# A helical minibinder for a glycine betaine-binding protein

A loop proline, next to a tyrosine and not far from several tryptophans, was the landmark of this site. It belonged to our target, the glycine betaine ABC transporter substrate-binding protein from Enterobacterales, and facing it was an 87-residue minibinder. All the structures and binding effects here were computed, and none was measured.

The target sequence: MITYSICRGNYVVNAVQGYLINKKTAEKYHITNIAQLKDLKLAKLFDSNGDGKADLTGCNSGWGCEKAINHQLRAYGLKNTVEHNQGNYTAMMADTIARYREGKPILYYTWTPYWVSDVLNPGKDVIWLQVPFSTLNVGEKINTQLPNGRNYGFPPSTMHIVANKA

The starting binder: SEERLREIENLADEIMREAGNMTPKEFLREMKKLQTLMVLELEDDPGSKKEIRKVMRKVLRFLKKNGTRSQRMIARIIFYYVEMLMN

The predicted pose of the binder on its target:
Amino acid sequence: MITYSICRGNYVVNAVQGYLINKKTAEKYHITNIAQLKDLKLAKLFDSNGDGKADLTGCNSGWGCEKAINHQLRAYGLKNTVEHNQGNYTAMMADTIARYREGKPILYYTWTPYWVSDVLNPGKDVIWLQVPFSTLNVGEKINTQLPNGRNYGFPPSTMHIVANKA
Amino acid sequence: SEERLREIENLADEIMREAGNMTPKEFLREMKKLQTLMVLELEDDPGSKKEIRKVMRKVLRFLKKNGTRSQRMIARIIFYYVEMLMN
């Protein structure tokens, strides 16, 4: 979620990454965690190419997020039910947005700040999925759990900007 | 493409030229436009990494000398994600 608040010159920019689905789909099928897509009945909701697996709009080959996503799909036991769709990210996101506008379930990765979240608003149109536990790369120990106990799978980067006189 | 790299350079130059007249919200909006162009270029031509880094360094150096604290932090966050895509 990208939020701007000004409080005595403070300015906060939330830098987050993660997985999202339609808010309406999440509510209808009670999906809050990507691990739930181990159930093929739920995964098939997000099947856009008829292969029986959820199609995750993901990162291009060679991008840093590619490794993290592929690792997480393995670690969460999702290789058999979720396909990491890779290609031209911008084109695939345009297709994903079109599917959303047609009322179809979507599953995608994004980061904020970025234009995608201006079009598909987290909290309004889509929701961030939680993950079952912290894991980013093989052998890394990074806790992605938030103070409130929720875990979205990637470390958030929150920056406090204190405005001073010039 | 050479055309998109020129667009990237031109927008970066415009942002640096106009930074003193921007609110943090306006600055973030323009930096997201720059980010979008950089992502598009990386998708079409990964060999553009060197030129994209050159632009990012130019903007960060400018903001170190001339930018507000909020502008420096916004640019670091925006460019963090561009760098993530290149690694």

That proline was target P113, and both of the binder's contact helices met it. Helix 2 also ran past target W63 to the stretch from N88 to T90, while helix 4 lay against target A15, Q17 and W111. Each variant was built on the current lead, the best design up to that point, and compared with it.

## L40F+S70N

L40F+S70N appeared neutral for predicted binding. Binder position 40, on helix 2, rested on target T90 as either leucine or phenylalanine. Position 70, on helix 4, went from grazing target I161 to grazing N10 and Y11. Little had changed at the interface, and the starting design remained the lead.

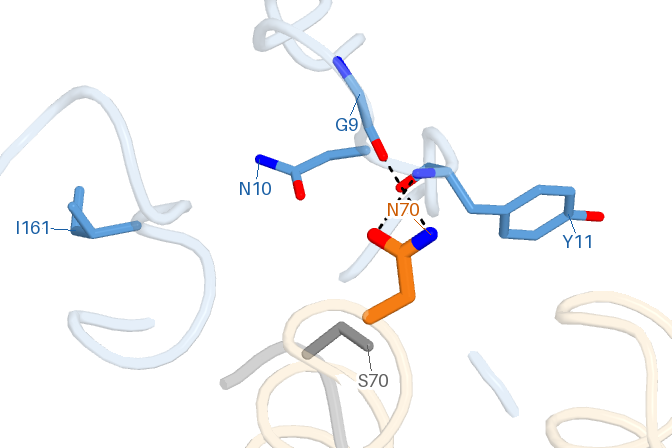
S70N near target N10, Y11 and I161, with the old side chain gray, the new one orange and target residues blue. Only one of the repeated predictions is pictured each time, with dashes for its possible hydrogen bonds; the text goes by what most predictions agree on, which may be fewer bonds.

## E43I

E43I was predicted to make a poorer binder. On helix 2, binder E43 had lain against target W63, N88, Y89 and T90, hydrogen bonding to the T90 side chain and the backbone of Y89 and T90. Isoleucine could accept no such bonds, which may explain why the variant had no reliable placement. It was dropped.

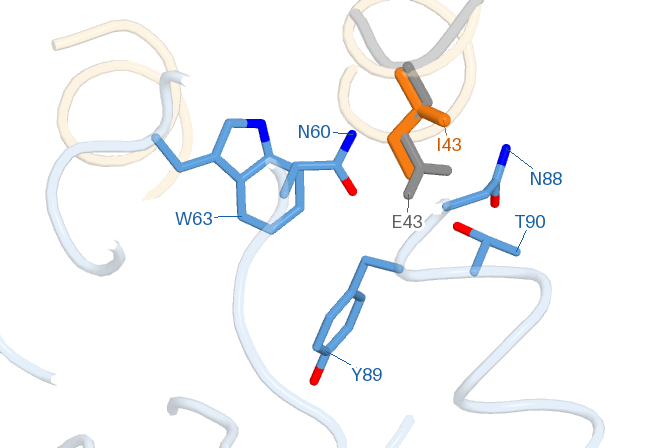
E43I beside target W63, N88, Y89 and T90.

## Q35D

Predicted binding for Q35D fell far below the current lead's. Binder Q35, on helix 2, had touched target Y114 and hydrogen bonded to the backbone of P113. Proline's backbone offers only a carbonyl, so its partner must be a donor. Aspartate, shorter and negatively charged, was presumably unable to serve, and no dependable complex emerged. Glutamine stayed.

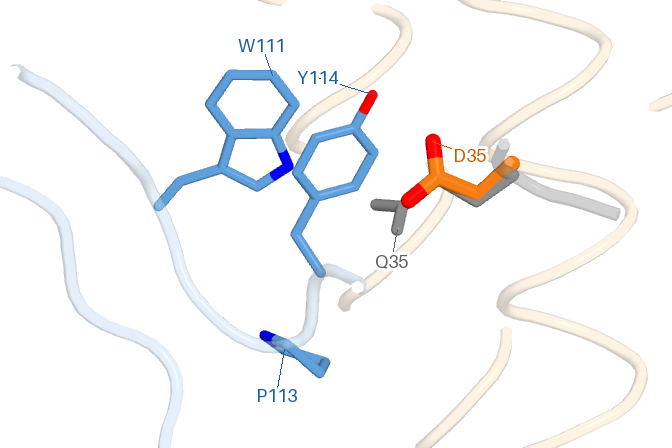
Q35D near target W111, P113 and Y114.

## L85A

Swapping in L85A left a much weaker binder in the prediction. Near the end of helix 4, binder L85 had nestled against target W63 and W111. Alanine probably left those rings poorly covered, although the variant's position was too uncertain to show it. Leucine was kept.

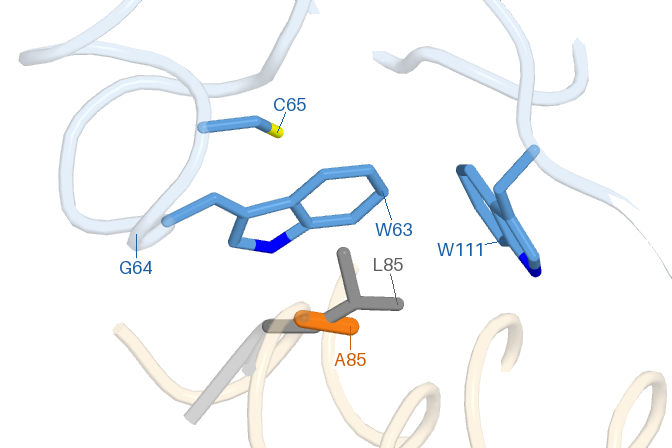
L85A laid onto the earlier design's pose, beside target W63 and W111.

## R69F+L85F

R69F+L85F sharply compromised the computed affinity. Binder R69, on helix 4, had only brushed target I161, V162 and N164, whereas L85 sat against the two tryptophans. A rigid ring may have fitted there less well than leucine, but with two edits and no trustworthy structure, the cause stayed open. Neither was kept.

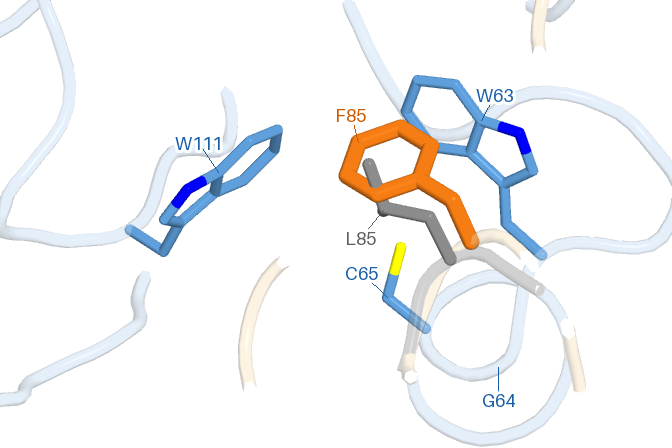
L85F laid onto the earlier design's pose, near target W63, G64 and W111.

## E43K

When E43K was modelled, it appeared to impair binding severely. Lysine put a positively charged donor where the binder's glutamate had accepted hydrogen bonds from target Y89 and T90. The variant found no convincing fit, suggesting that a long polar side chain was not enough. The lead stood.

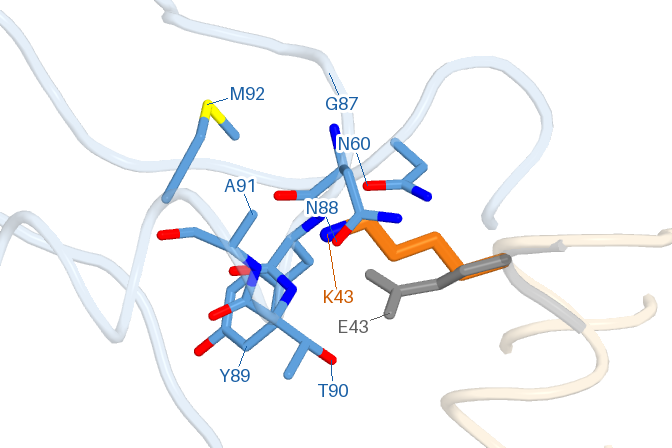
E43K laid onto the earlier design's pose, near target N88, Y89 and T90.

## K32A+Y81N

K32A+Y81N was predicted to boost binding. On helix 2, alanine gave up binder K32's contact with target P113 and its salt bridge to D118. On helix 4, binder Y81 had hydrogen bonded to the backbone of target A15 and V16 amid broad packing. The smaller N81 bonded instead to target Q17 and the T112 backbone, still touching W111.

The binder also shifted. Its V39 reached target W111, its E43 bonded to target N88, and its Y80 bonded to the target P155 backbone, while a few contacts lapsed, including binder T36 with target W115. This variant alone could not apportion the credit, and both edits entered the new lead.

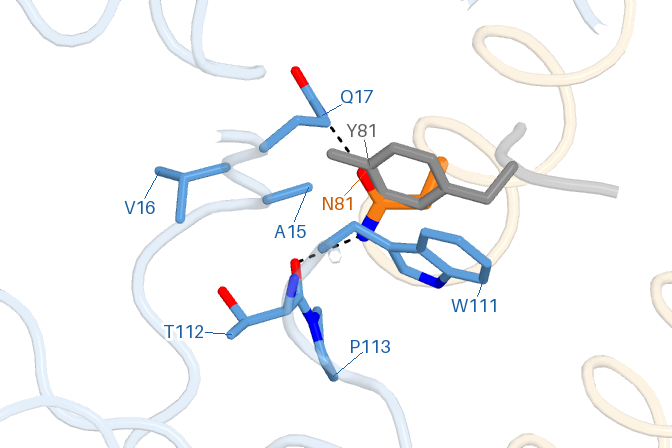
Y81N among target A15, V16, Q17, W111 and T112.

## Q35L

Against the current lead, Q35L was predicted to be a far poorer binder. Leucine lost the hydrogen bond to the target P113 backbone and only skimmed P113 and Y114. The binder moved, gaining contacts with target M159 and I161 but pulling its own I77 and I78 off P113. The bond seemed to have held it in register, and the edit was discarded.

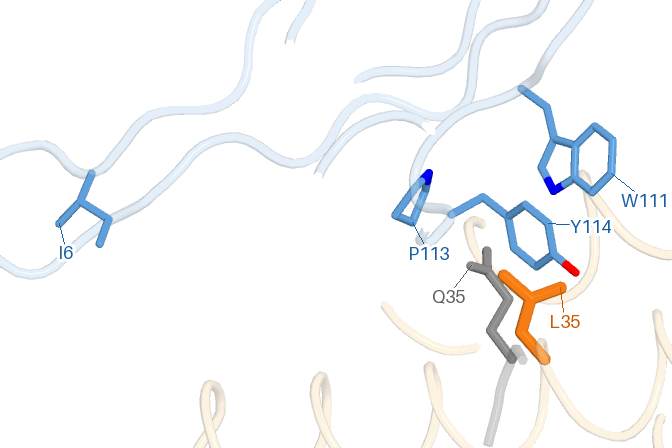
Q35L near target P113 and Y114.

## A32K

Predicted binding for A32K was stronger than the current lead's. Where alanine had made no lasting contact, the binder's restored lysine lay against target P113 and paired with the negative charge of D118. Binder L28 reached P113 too. This became the lead, and since it differed from the start only by Y81N, that edit accounted for the earlier gain.

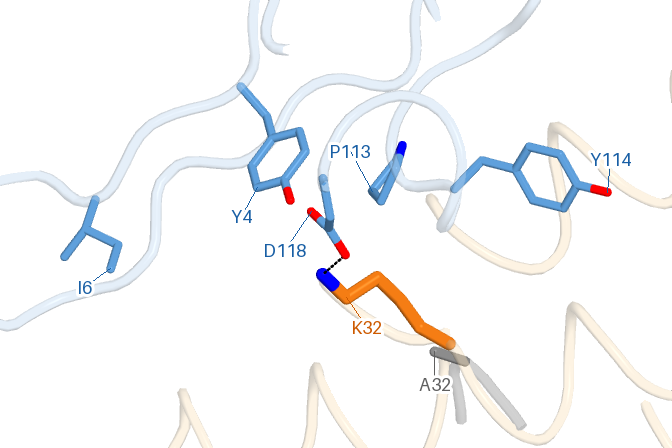
A32K beside target P113, Y114 and D118.

## K54R

Swapping in K54R gave about the same predicted binding. Binder position 54 sat on helix 3, and neither lysine nor arginine engaged the target consistently. The lead was unchanged.

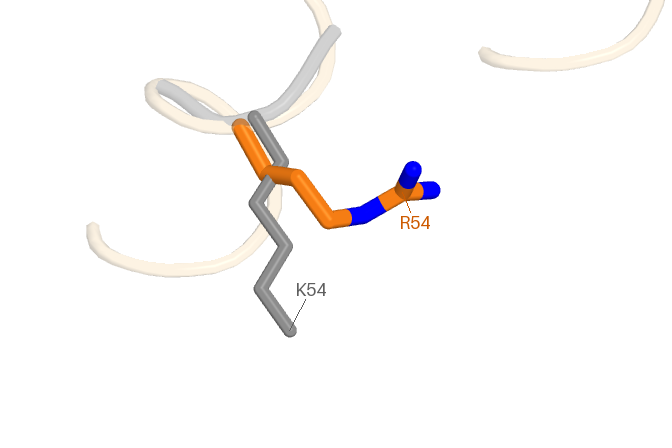
K54R, with no target residue close enough to be drawn.

## E43F

E43F greatly reduced the computed affinity. In the current lead, binder E43 hydrogen bonded to target N88 and T90 and touched W63. Phenylalanine offered a ring but no polar group, a likely reason that the complex could not be modelled with confidence. Glutamate stayed.

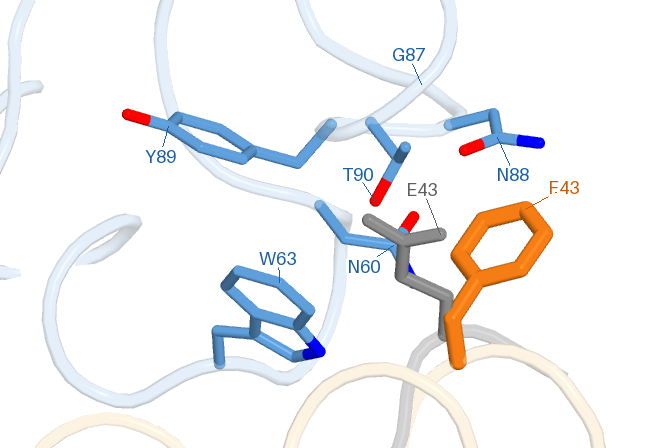
E43F near target W63, N88 and T90.

## I77W

Modelled next, I77W appeared to enhance binding. On helix 4, binder I77 had covered target V13, N14, A15 and P113. Tryptophan kept those partners and reached target I6 as well. Its broad ring plausibly buried more of this largely nonpolar patch, even though binder V39 lost touch with target Y114. The variant became the lead.

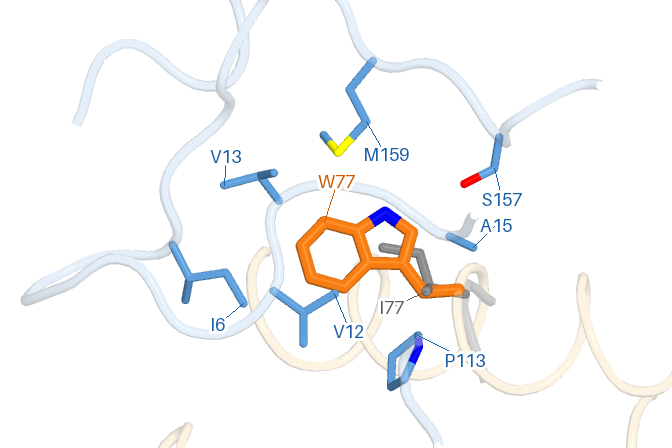
I77W against target I6, V13, A15 and P113.

## E43I+M73I

E43I+M73I was predicted to compromise binding badly. It removed binder E43's hydrogen bonds and replaced M73, which lay on helix 4 against target M159. No credible arrangement resulted. E43I had already done harm alone, so the share of M73I was unknown. Both were dropped.

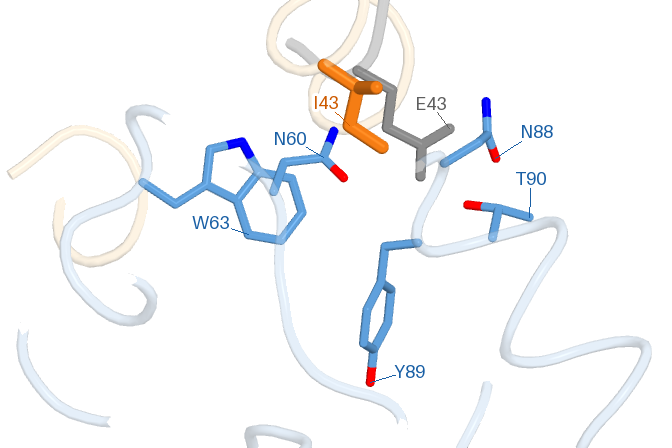
E43I beside target N60, W63, N88, Y89 and T90.

## M73R

Against the current lead, M73R made a poorer binder by prediction. Arginine did not maintain methionine's contact with target M159, and nearby binder W77 lost target N14. A charged group seemed ill suited to this greasy contact, and methionine stayed.

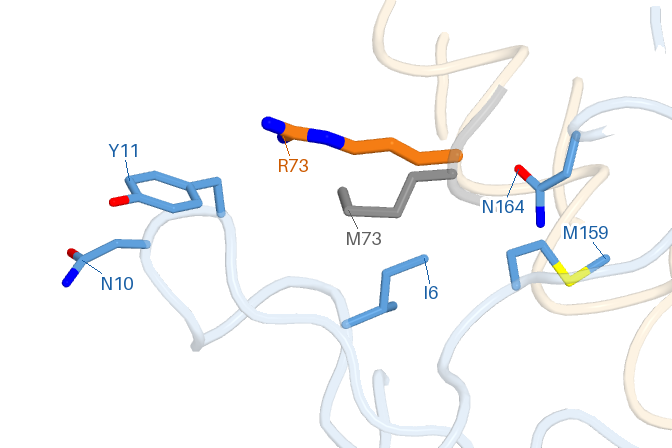
M73R near target I6 and M159.

## E43S+R69V

Predicted binding for E43S+R69V was much weaker than the current lead's. Binder S43 still hydrogen bonded to target T90, and its backbone bonded to N60 and N88, but it lost glutamate's packing and the bond to the T90 backbone. Binder position 69 had no regular partner before or after. Helix 2 gained some packing, while binder N81 lost its bond to target Q17. Serine's short reach was the likelier cause, though it was not isolated. Neither edit was kept.

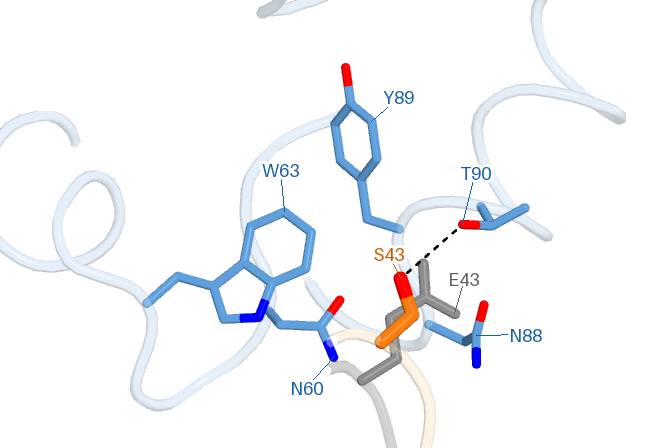
E43S near target N60, W63, N88 and T90.

## L42A+S70D

Swapping in L42A+S70D was expected to leave a far weaker binder. Binder L42, on helix 2, had bonded to target W63 through its own backbone, which alanine could also do, and S70 had no stable target contact. The variant's placement was unreliable, and the old contacts did not explain the loss. The lead stood.

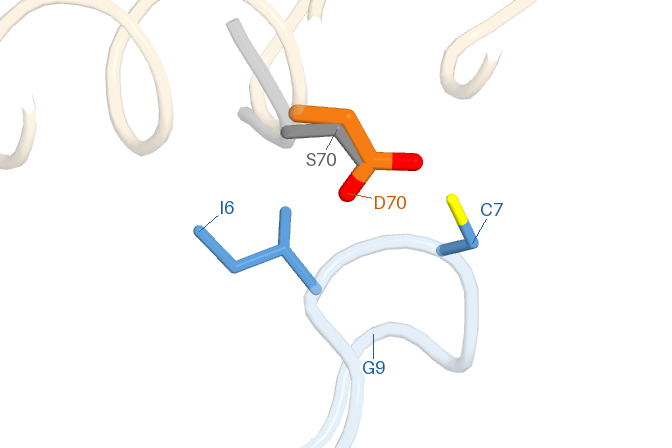
S70D near target I6, C7 and G9.

## Q35M

Q35M steeply lowered the computed affinity. Methionine settled against target P113 and Y114 but could not donate glutamine's hydrogen bond. The binder shifted, its L28 leaving target P113 and its N81 losing the bond to target Q17. As with aspartate and leucine, the missing donor was the likely problem, and the edit was dropped.

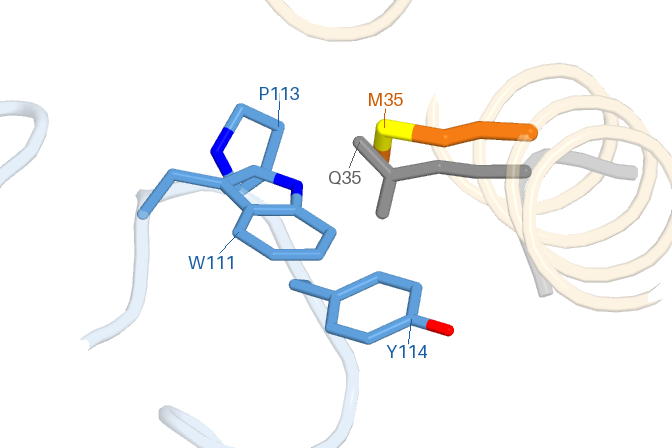
Q35M beside target W111, P113 and Y114.

## W77I+L85F

In the model, W77I+L85F appeared to impair binding greatly. Binder I77 gave up target I6 and N14 while picking up M159. Binder F85 still touched target W63 and W111 but lost leucine's backbone bond to G64. The complex rearranged, and binder V39 and L42 lost their contacts with those tryptophans. Undoing I77W probably cost something, and L85F had again accompanied a large loss, though never alone. Neither was carried forward.

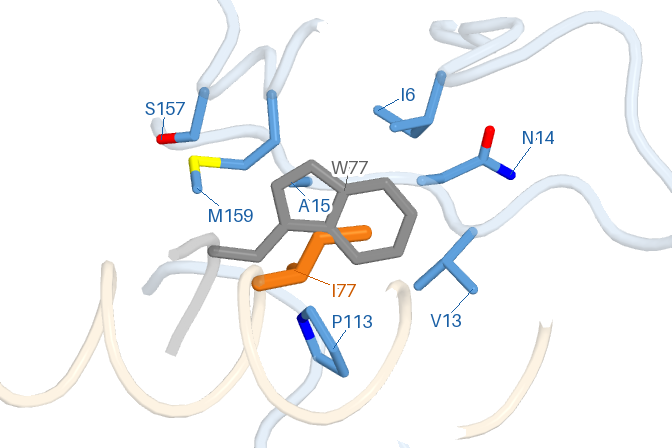
W77I near target I6, V13, N14, P113 and M159.

## The resulting design

The best design overall carried Y81N+I77W. It was predicted to bind far better than the start, with a confidently modelled interface.

Its sequence: SEERLREIENLADEIMREAGNMTPKEFLREMKKLQTLMVLELEDDPGSKKEIRKVMRKVLRFLKKNGTRSQRMIARWIFYNVEMLMN

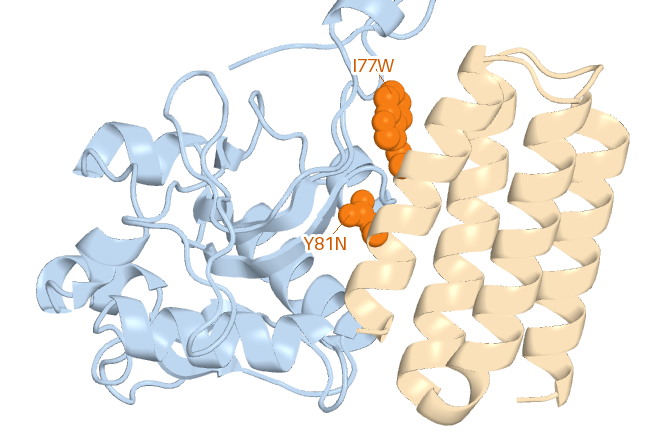
The whole final complex, with the target pale blue, the binder pale orange and the side chains that differ from the start as orange spheres.

## What this target wanted

On binder helix 2, the predictions favored precise polar contacts: lysine at 32 to pair with target D118, glutamine at 35 to donate to the P113 backbone, and glutamate at 43 to bond with target N88 and T90. Between them, binder V39 lay against target W63 and W111.

On helix 4, they favored methionine at 73 against target M159, a broad tryptophan at 77 over target I6, V13 and P113, and a compact asparagine at 81 bonding to target Q17 and T112. Leucine at 85 suited target W63 and W111.

The predictions argued against losing the donor at binder position 35, replacing the glutamate at 43, putting arginine at 73, or shrinking 85 to alanine. Phenylalanine at 85 was also suspect. Extra nonpolar contact helped where it extended an existing patch, but did not make up for the hydrogen bonds that seemed to hold the binder in place.